# Side-chain swaps in a minibinder against YbeY

## The starting interface

The starting design was a 70-residue minibinder, modelled with two helices and two strands set against the endoribonuclease YbeY.

Target sequence: MVRKVYCLYCQVFIILVQNILQKKKMINLVVSNTKDGYQYDTQSIKDLCELVLKDSIYESISLNIIFCDDHHLSTLKAKYFNEDVLTDVLAFPIQNDTILESEIYISYDRALANSKEFNVSMNNELVRLIVHGLLHLLGYRDNNQKSKQIMFDKQEAIVENCNIRIV

Starting binder: MKLKLKDAGVMYDEEEERFYFYAGPDAPPLAEISEEKFLREYQLWAIENGLSQDTENFLKFMEEFYEEQQ

Binder Val10, Tyr12, Phe19, Phe58, Leu59 and Met62 covered a hydrophobic stretch of the target running from Leu8 to Leu21. The binder's first helix reached from target Ile20 and Lys23 to the target loops bearing Ile57, Asp97 and Tyr140.

All structures and outcomes here came from prediction, not measurement. Each round was compared with the parent sequence, meaning the best design up to that point.

## The acidic loop and the hydrophobic face

Round 1 swapped binder Glu36→Lys, and the modelled interface improved. On the first helix, the glutamate had placed its negative charge beside target Asp97. Lysine stayed against target Thr98, although it gave up a hydrogen bond to that residue's backbone. Relief of charge repulsion was a likely explanation, and Lys36 entered the parent sequence.

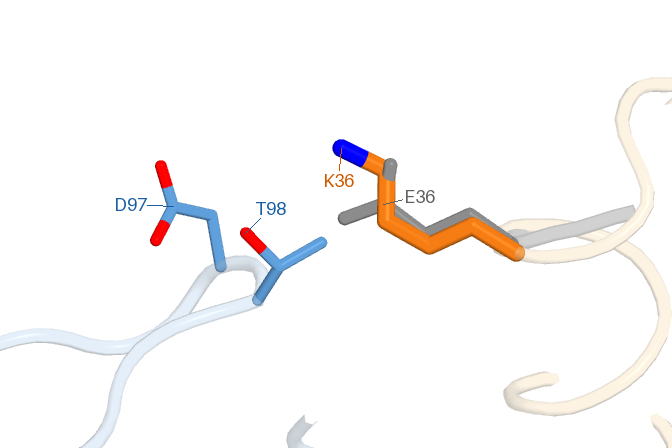
Binder Glu36→Lys near target Asp97 and Thr98, with the old side chain in gray, the new one in orange and target residues in blue. The close-ups each come from a single predicted structure, whose polar contacts are dashed; the text goes by what most predictions agree on, which may be fewer bonds.

Round 2 tried Val10→Trp in the binder's first strand and scored far below the parent sequence. Tryptophan kept valine's contacts with target Tyr6 and Phe13 and reached target Leu16, but binder Phe19, Tyr22 and Thr55 each lost a contact. The large ring probably disturbed the surrounding fit.

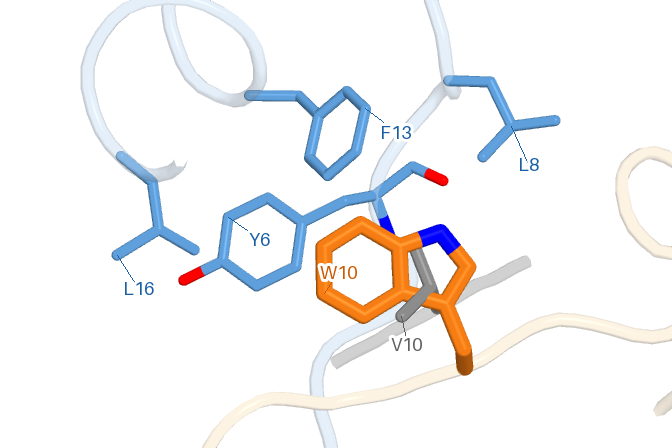
Binder Val10→Trp with target Tyr6, Leu8, Phe13 and Leu16.

Round 3 combined binder Gln43→Leu and Thr55→His, and predicted binding was greatly reduced. Leucine still touched target Ile57 but could not make glutamine's hydrogen bonds to the target backbone at Asp55 and Ile57. On the second helix, histidine kept target Gln18 and exchanged target Val17 for Ile14. The missing hydrogen bonds were a plausible cost, though neither swap was tested alone.

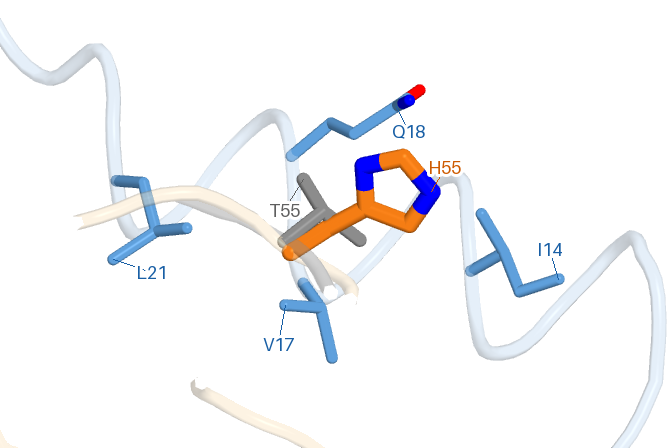
Binder Thr55→His with target Ile14, Val17, Gln18 and Leu21.

## The binder's strands

With Glu17→Asp in the binder's second strand, round 4 left predicted binding essentially unchanged. Glutamate had formed a salt bridge with target Lys23 while lying near the like-charged target Glu59. The shorter aspartate made no lasting contact, so the lost attraction and lost repulsion may have cancelled. Glu17 stayed.

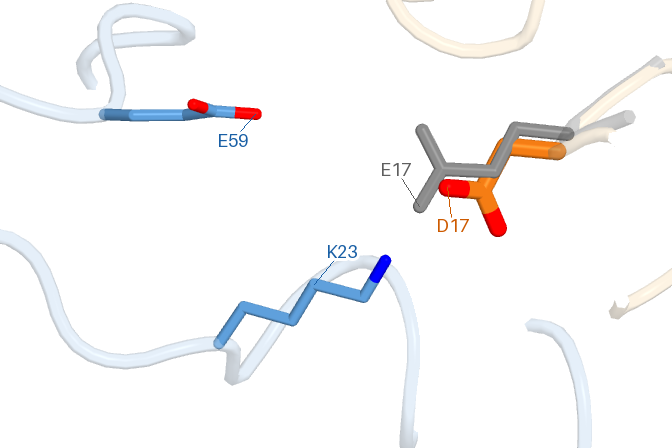
Binder Glu17→Asp with target Lys23 and Glu59.

Round 5, binder Tyr12→Phe, scored about level with the parent sequence and was not kept. Either ring rested against target Leu16 and Ile20, suggesting that the hydroxyl added little here. The salt bridge from binder Glu17 to target Lys23 again disappeared without an evident penalty.

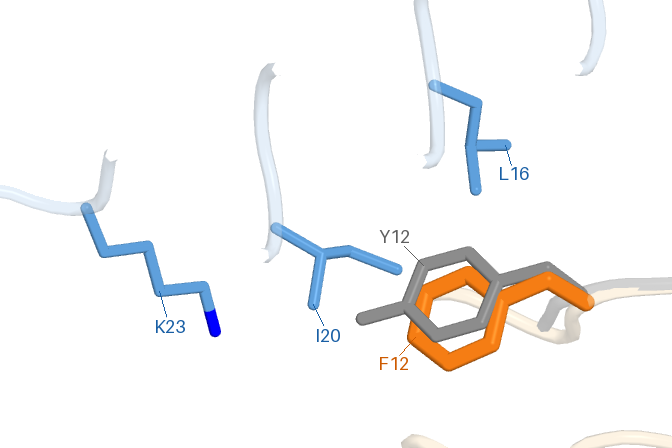
Binder Tyr12→Phe with target Leu16, Ile20 and Lys23.

## The faces of the binder's helices

In round 6, binder Phe58→Gln made the modelled interface deteriorate sharply. Phenylalanine had projected from the second helix onto target Val17 and Leu21. With glutamine, the binder could not be placed reliably, so there were no new contacts to interpret. That nonpolar patch probably needed a hydrophobic partner.

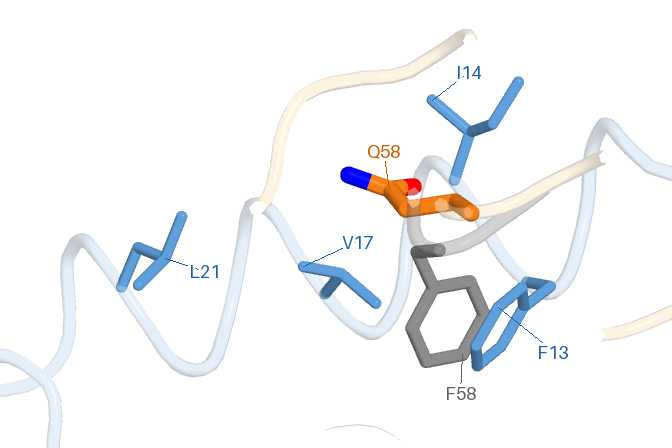
Binder Phe58→Gln with target Phe13, Ile14, Val17 and Leu21.

Round 7 made the swap Ile47→Ser in the binder's first helix and also scored far below the parent sequence. Isoleucine had lain against target Gly139 and Tyr140, whereas the serine variant gave no trustworthy arrangement of the complex. A small polar side chain presumably could not cover the same surface.

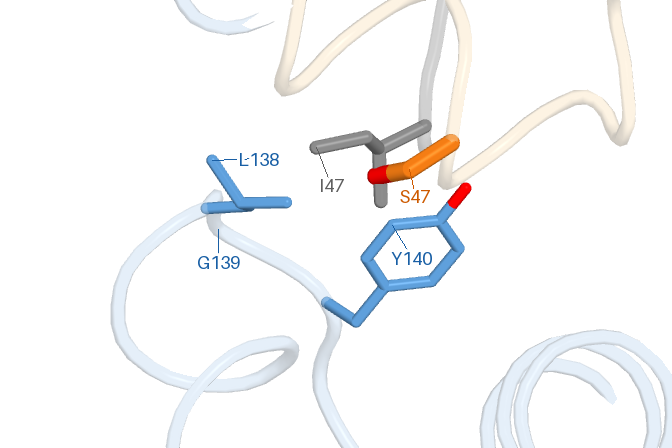
Binder Ile47→Ser with target Leu138, Gly139 and Tyr140.

## Around the target's N-terminal segment and acidic loop

Round 8 paired binder Tyr12→Phe with Glu17→Ile, and predicted binding was reduced. The ring kept target Leu16 but traded target Ile20 for Tyr6, while isoleucine offered nothing in place of the salt bridge to target Lys23. Since Phe12 alone had been neutral, suspicion fell on Ile17 or on the combination.

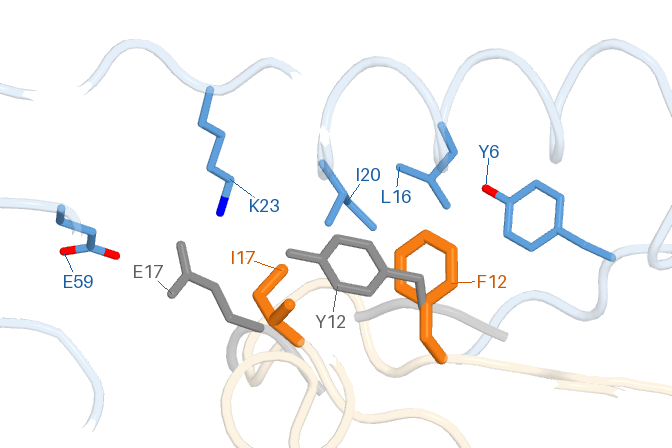
Binder Tyr12→Phe and Glu17→Ile with target Tyr6, Leu16, Ile20, Lys23 and Glu59.

After Leu59→Ile on the binder's second helix in round 9, the modelled interface held about steady. Isoleucine retained target Leu8 and Tyr9 but no longer reached target Phe13, and some contacts lapsed elsewhere. The site appeared to tolerate a hydrophobic side chain of similar size. The parent sequence kept leucine.

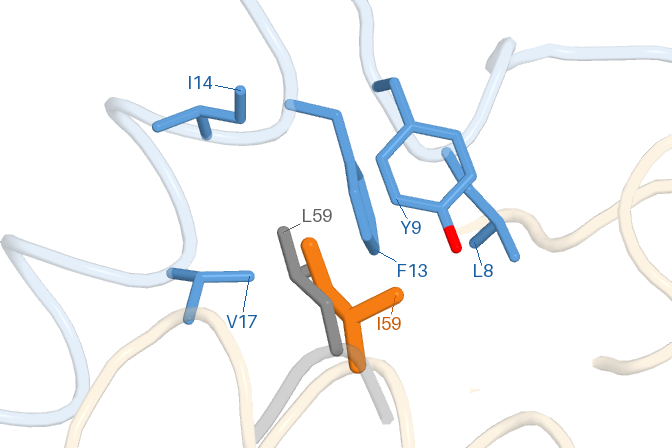
Binder Leu59→Ile with target Leu8, Tyr9 and Phe13.

Round 10 tried binder Lys36→Ser, with predicted binding about unchanged. Serine touched target Asp97, where lysine had touched target Thr98. Because a neutral residue did as well, the gain in round 1 probably came more from removing the acid than from adding a positive charge. Lys36 remained.

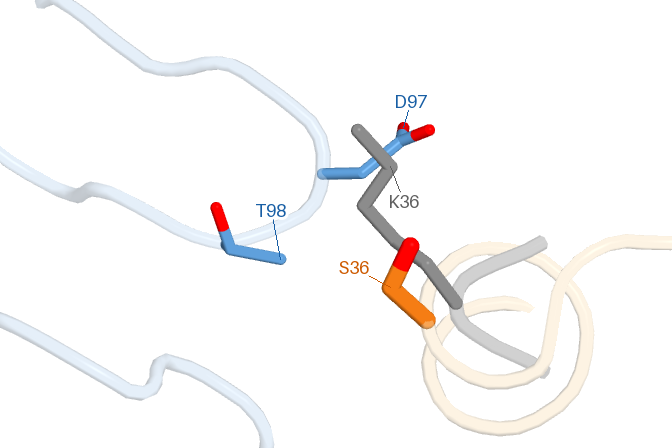
Binder Lys36→Ser with target Asp97 and Thr98.

Round 11 joined binder Val10→Phe with Asp54→Tyr and scored below the parent sequence. Phenylalanine added target Leu8 to valine's contacts, while binder loop position 54 only grazed target Leu21 in either form. Binder Met11 and Tyr22 lost touch with the target's N-terminal strand. This echoed Trp10 and suggested that bulk there was unwelcome, but the two swaps were not separated.

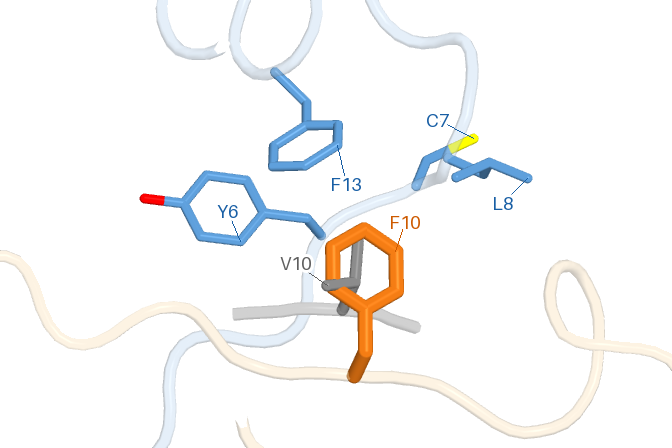
Binder Val10→Phe with target Tyr6, Cys7, Leu8 and Phe13.

## The binder's loops

Binder Gln53→Leu improved predicted binding in round 12. Glutamine had only brushed target Asp55, whereas leucine settled against target Ser56. Binder Gln43 also met that serine and exchanged its hydrogen bond to the backbone of target Asp55 for one to target Leu138. The leucine may have helped this region seat more closely, and it was carried forward.

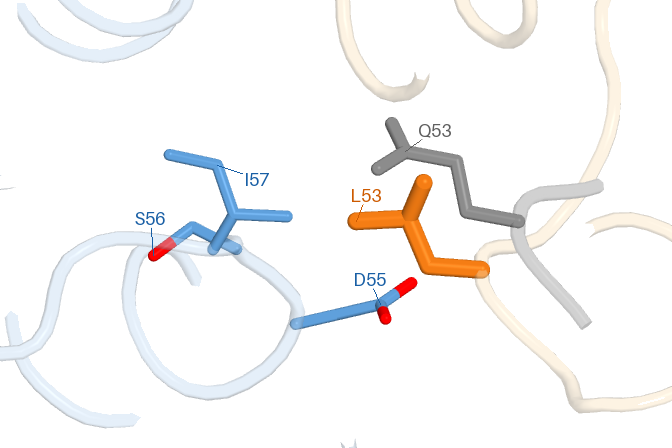
Binder Gln53→Leu with target Asp55, Ser56 and Ile57.

Round 13 introduced binder Leu3→Phe and Pro28→Glu, which together scored above the parent sequence. Neither loop position had a persistent target contact before or after, so their own contacts did not explain the gain. Elsewhere, binder Tyr12 gained a backbone hydrogen bond with target Lys4 and a contact with target Tyr6, possibly an indirect effect. Both swaps were retained, with their separate contributions unknown.

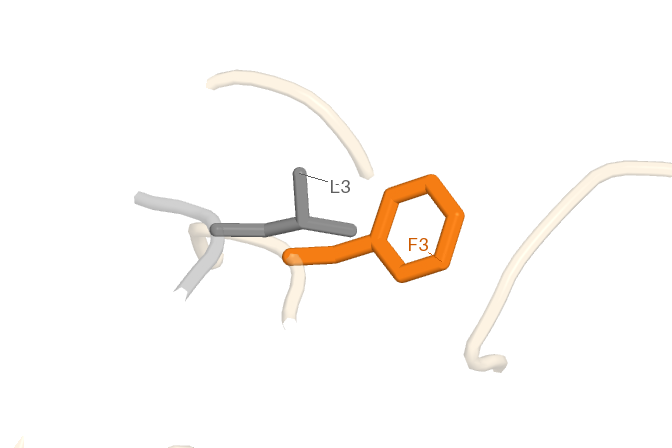
Binder Leu3→Phe, with no target residue near enough to be drawn.

With binder Leu53→Tyr in round 14, the modelled interface deteriorated greatly. Tyrosine left target Ser56 for target Leu21 and Asp55, and the newly gained contacts of binder Tyr12 vanished. The ring may have been too large for the arrangement that leucine allowed.

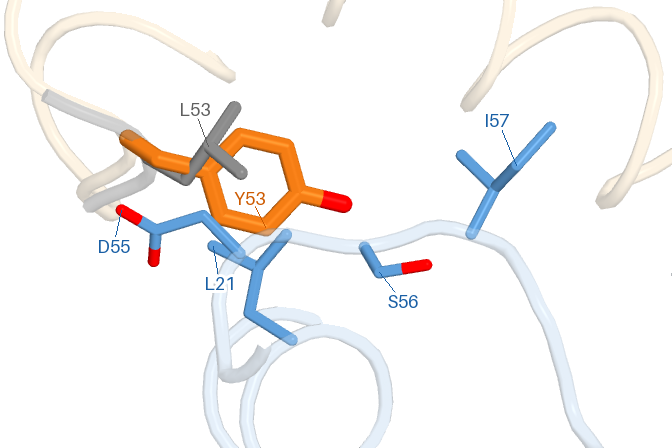
Binder Leu53→Tyr with target Leu21, Asp55, Ser56 and Ile57.

## The patch around target Phe13

Round 15, binder Leu59→Gln, reduced predicted binding. Glutamine formed a hydrogen bond to the backbone of target Leu8 but lost target Phe13, and binder Tyr12 parted from target Lys4 and Tyr6. Isoleucine had lost the same phenylalanine contact harmlessly, so polarity in a hydrophobic patch seemed the likelier cause.

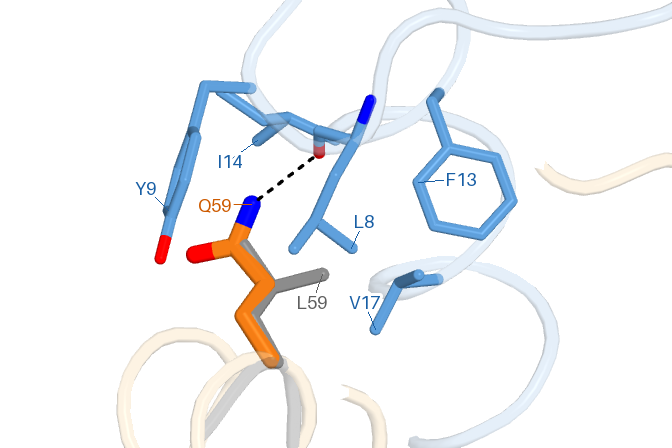
Binder Leu59→Gln with target Leu8, Tyr9 and Phe13.

In round 16, Phe19→Val on the binder's second strand scored far below the parent sequence. The aromatic ring had met target Phe13, but valine found no stable partner. The binder shifted, and its Val10 lost the backbone hydrogen bond with target Tyr6. Phenylalanine's reach probably helped hold the strands in position.

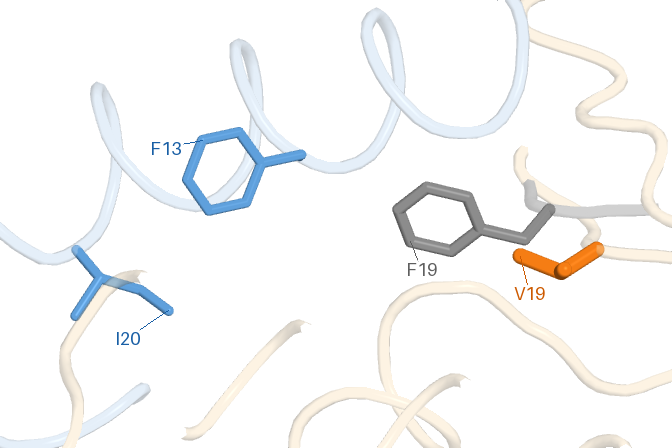
Binder Phe19→Val with target Phe13 and Ile20.

## The binder's helices against the target loops

Round 17 combined binder Arg40→Lys and Leu59→Met, and the modelled interface deteriorated. Arginine had leaned on target Asp97, while lysine instead hydrogen-bonded to target Tyr58. Methionine preserved leucine's contacts with target Leu8, Tyr9 and Phe13. The contacts did not show which swap was responsible.

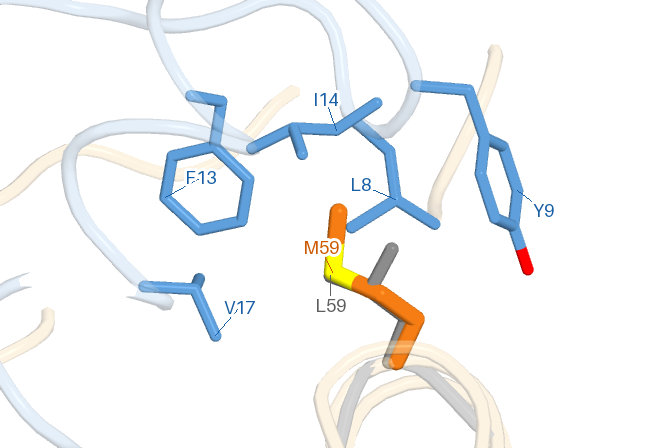
Binder Leu59→Met with target Leu8, Tyr9 and Phe13.

Round 18 swapped binder Lys36→Tyr, and predicted binding was strongly reduced. In this parent sequence, lysine formed a salt bridge with target Glu59. Tyrosine gave that up, spread across target Ile57, Asp97 and Thr98, and hydrogen-bonded to the backbone of target Asn96. The binder moved, losing its backbone pairing with target Tyr6 and bringing its own Glu35 near target Glu59. As serine had been tolerated earlier, bulk seemed a better explanation than lost charge alone.

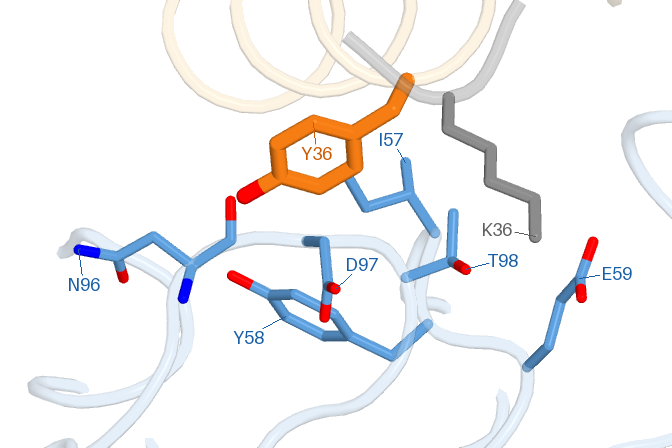
Binder Lys36→Tyr with target Ile57, Glu59, Asn96, Asp97 and Thr98.

## The whole interface

The best design was the one from round 13. It carried Leu3→Phe, Pro28→Glu, Glu36→Lys and Gln53→Leu, scored far above the starting design, and had a confidently predicted interface.

Final binder: MKFKLKDAGVMYDEEEERFYFYAGPDAEPLAEISEKKFLREYQLWAIENGLSLDTENFLKFMEEFYEEQQ

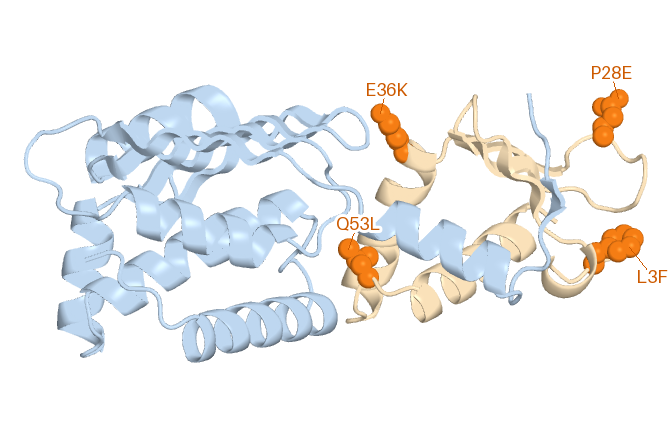
The final complex, with the target in pale blue, the binder in pale orange and side chains that differ from the start as orange spheres.

The predictions favored a hydrophobic core of binder Phe19 against target Phe13, binder Phe58 against target Val17 and Leu21, and binder Ile47 against target Leu138 to Tyr140. Leucine or isoleucine suited binder position 59, and leucine suited position 53 beside target Ser56. A compact valine at binder position 10 fitted the strand that paired with target Lys4 and Tyr6.

Among the polar positions, the predictions favored lysine or serine over glutamate at binder position 36, near the target's acidic residues. Binder Gln43, with its hydrogen bonds to the target backbone, appeared worth keeping, although it was never changed alone. The binder's Glu17 salt bridge and Tyr12 hydroxyl each seemed dispensable individually.

The predictions disfavored polar replacements at binder positions 47, 58 and 59, a shorter side chain at 19, and bulky aromatics at 10, 36 and 53. Those larger rings gained local contacts while others were lost elsewhere in the modelled interface.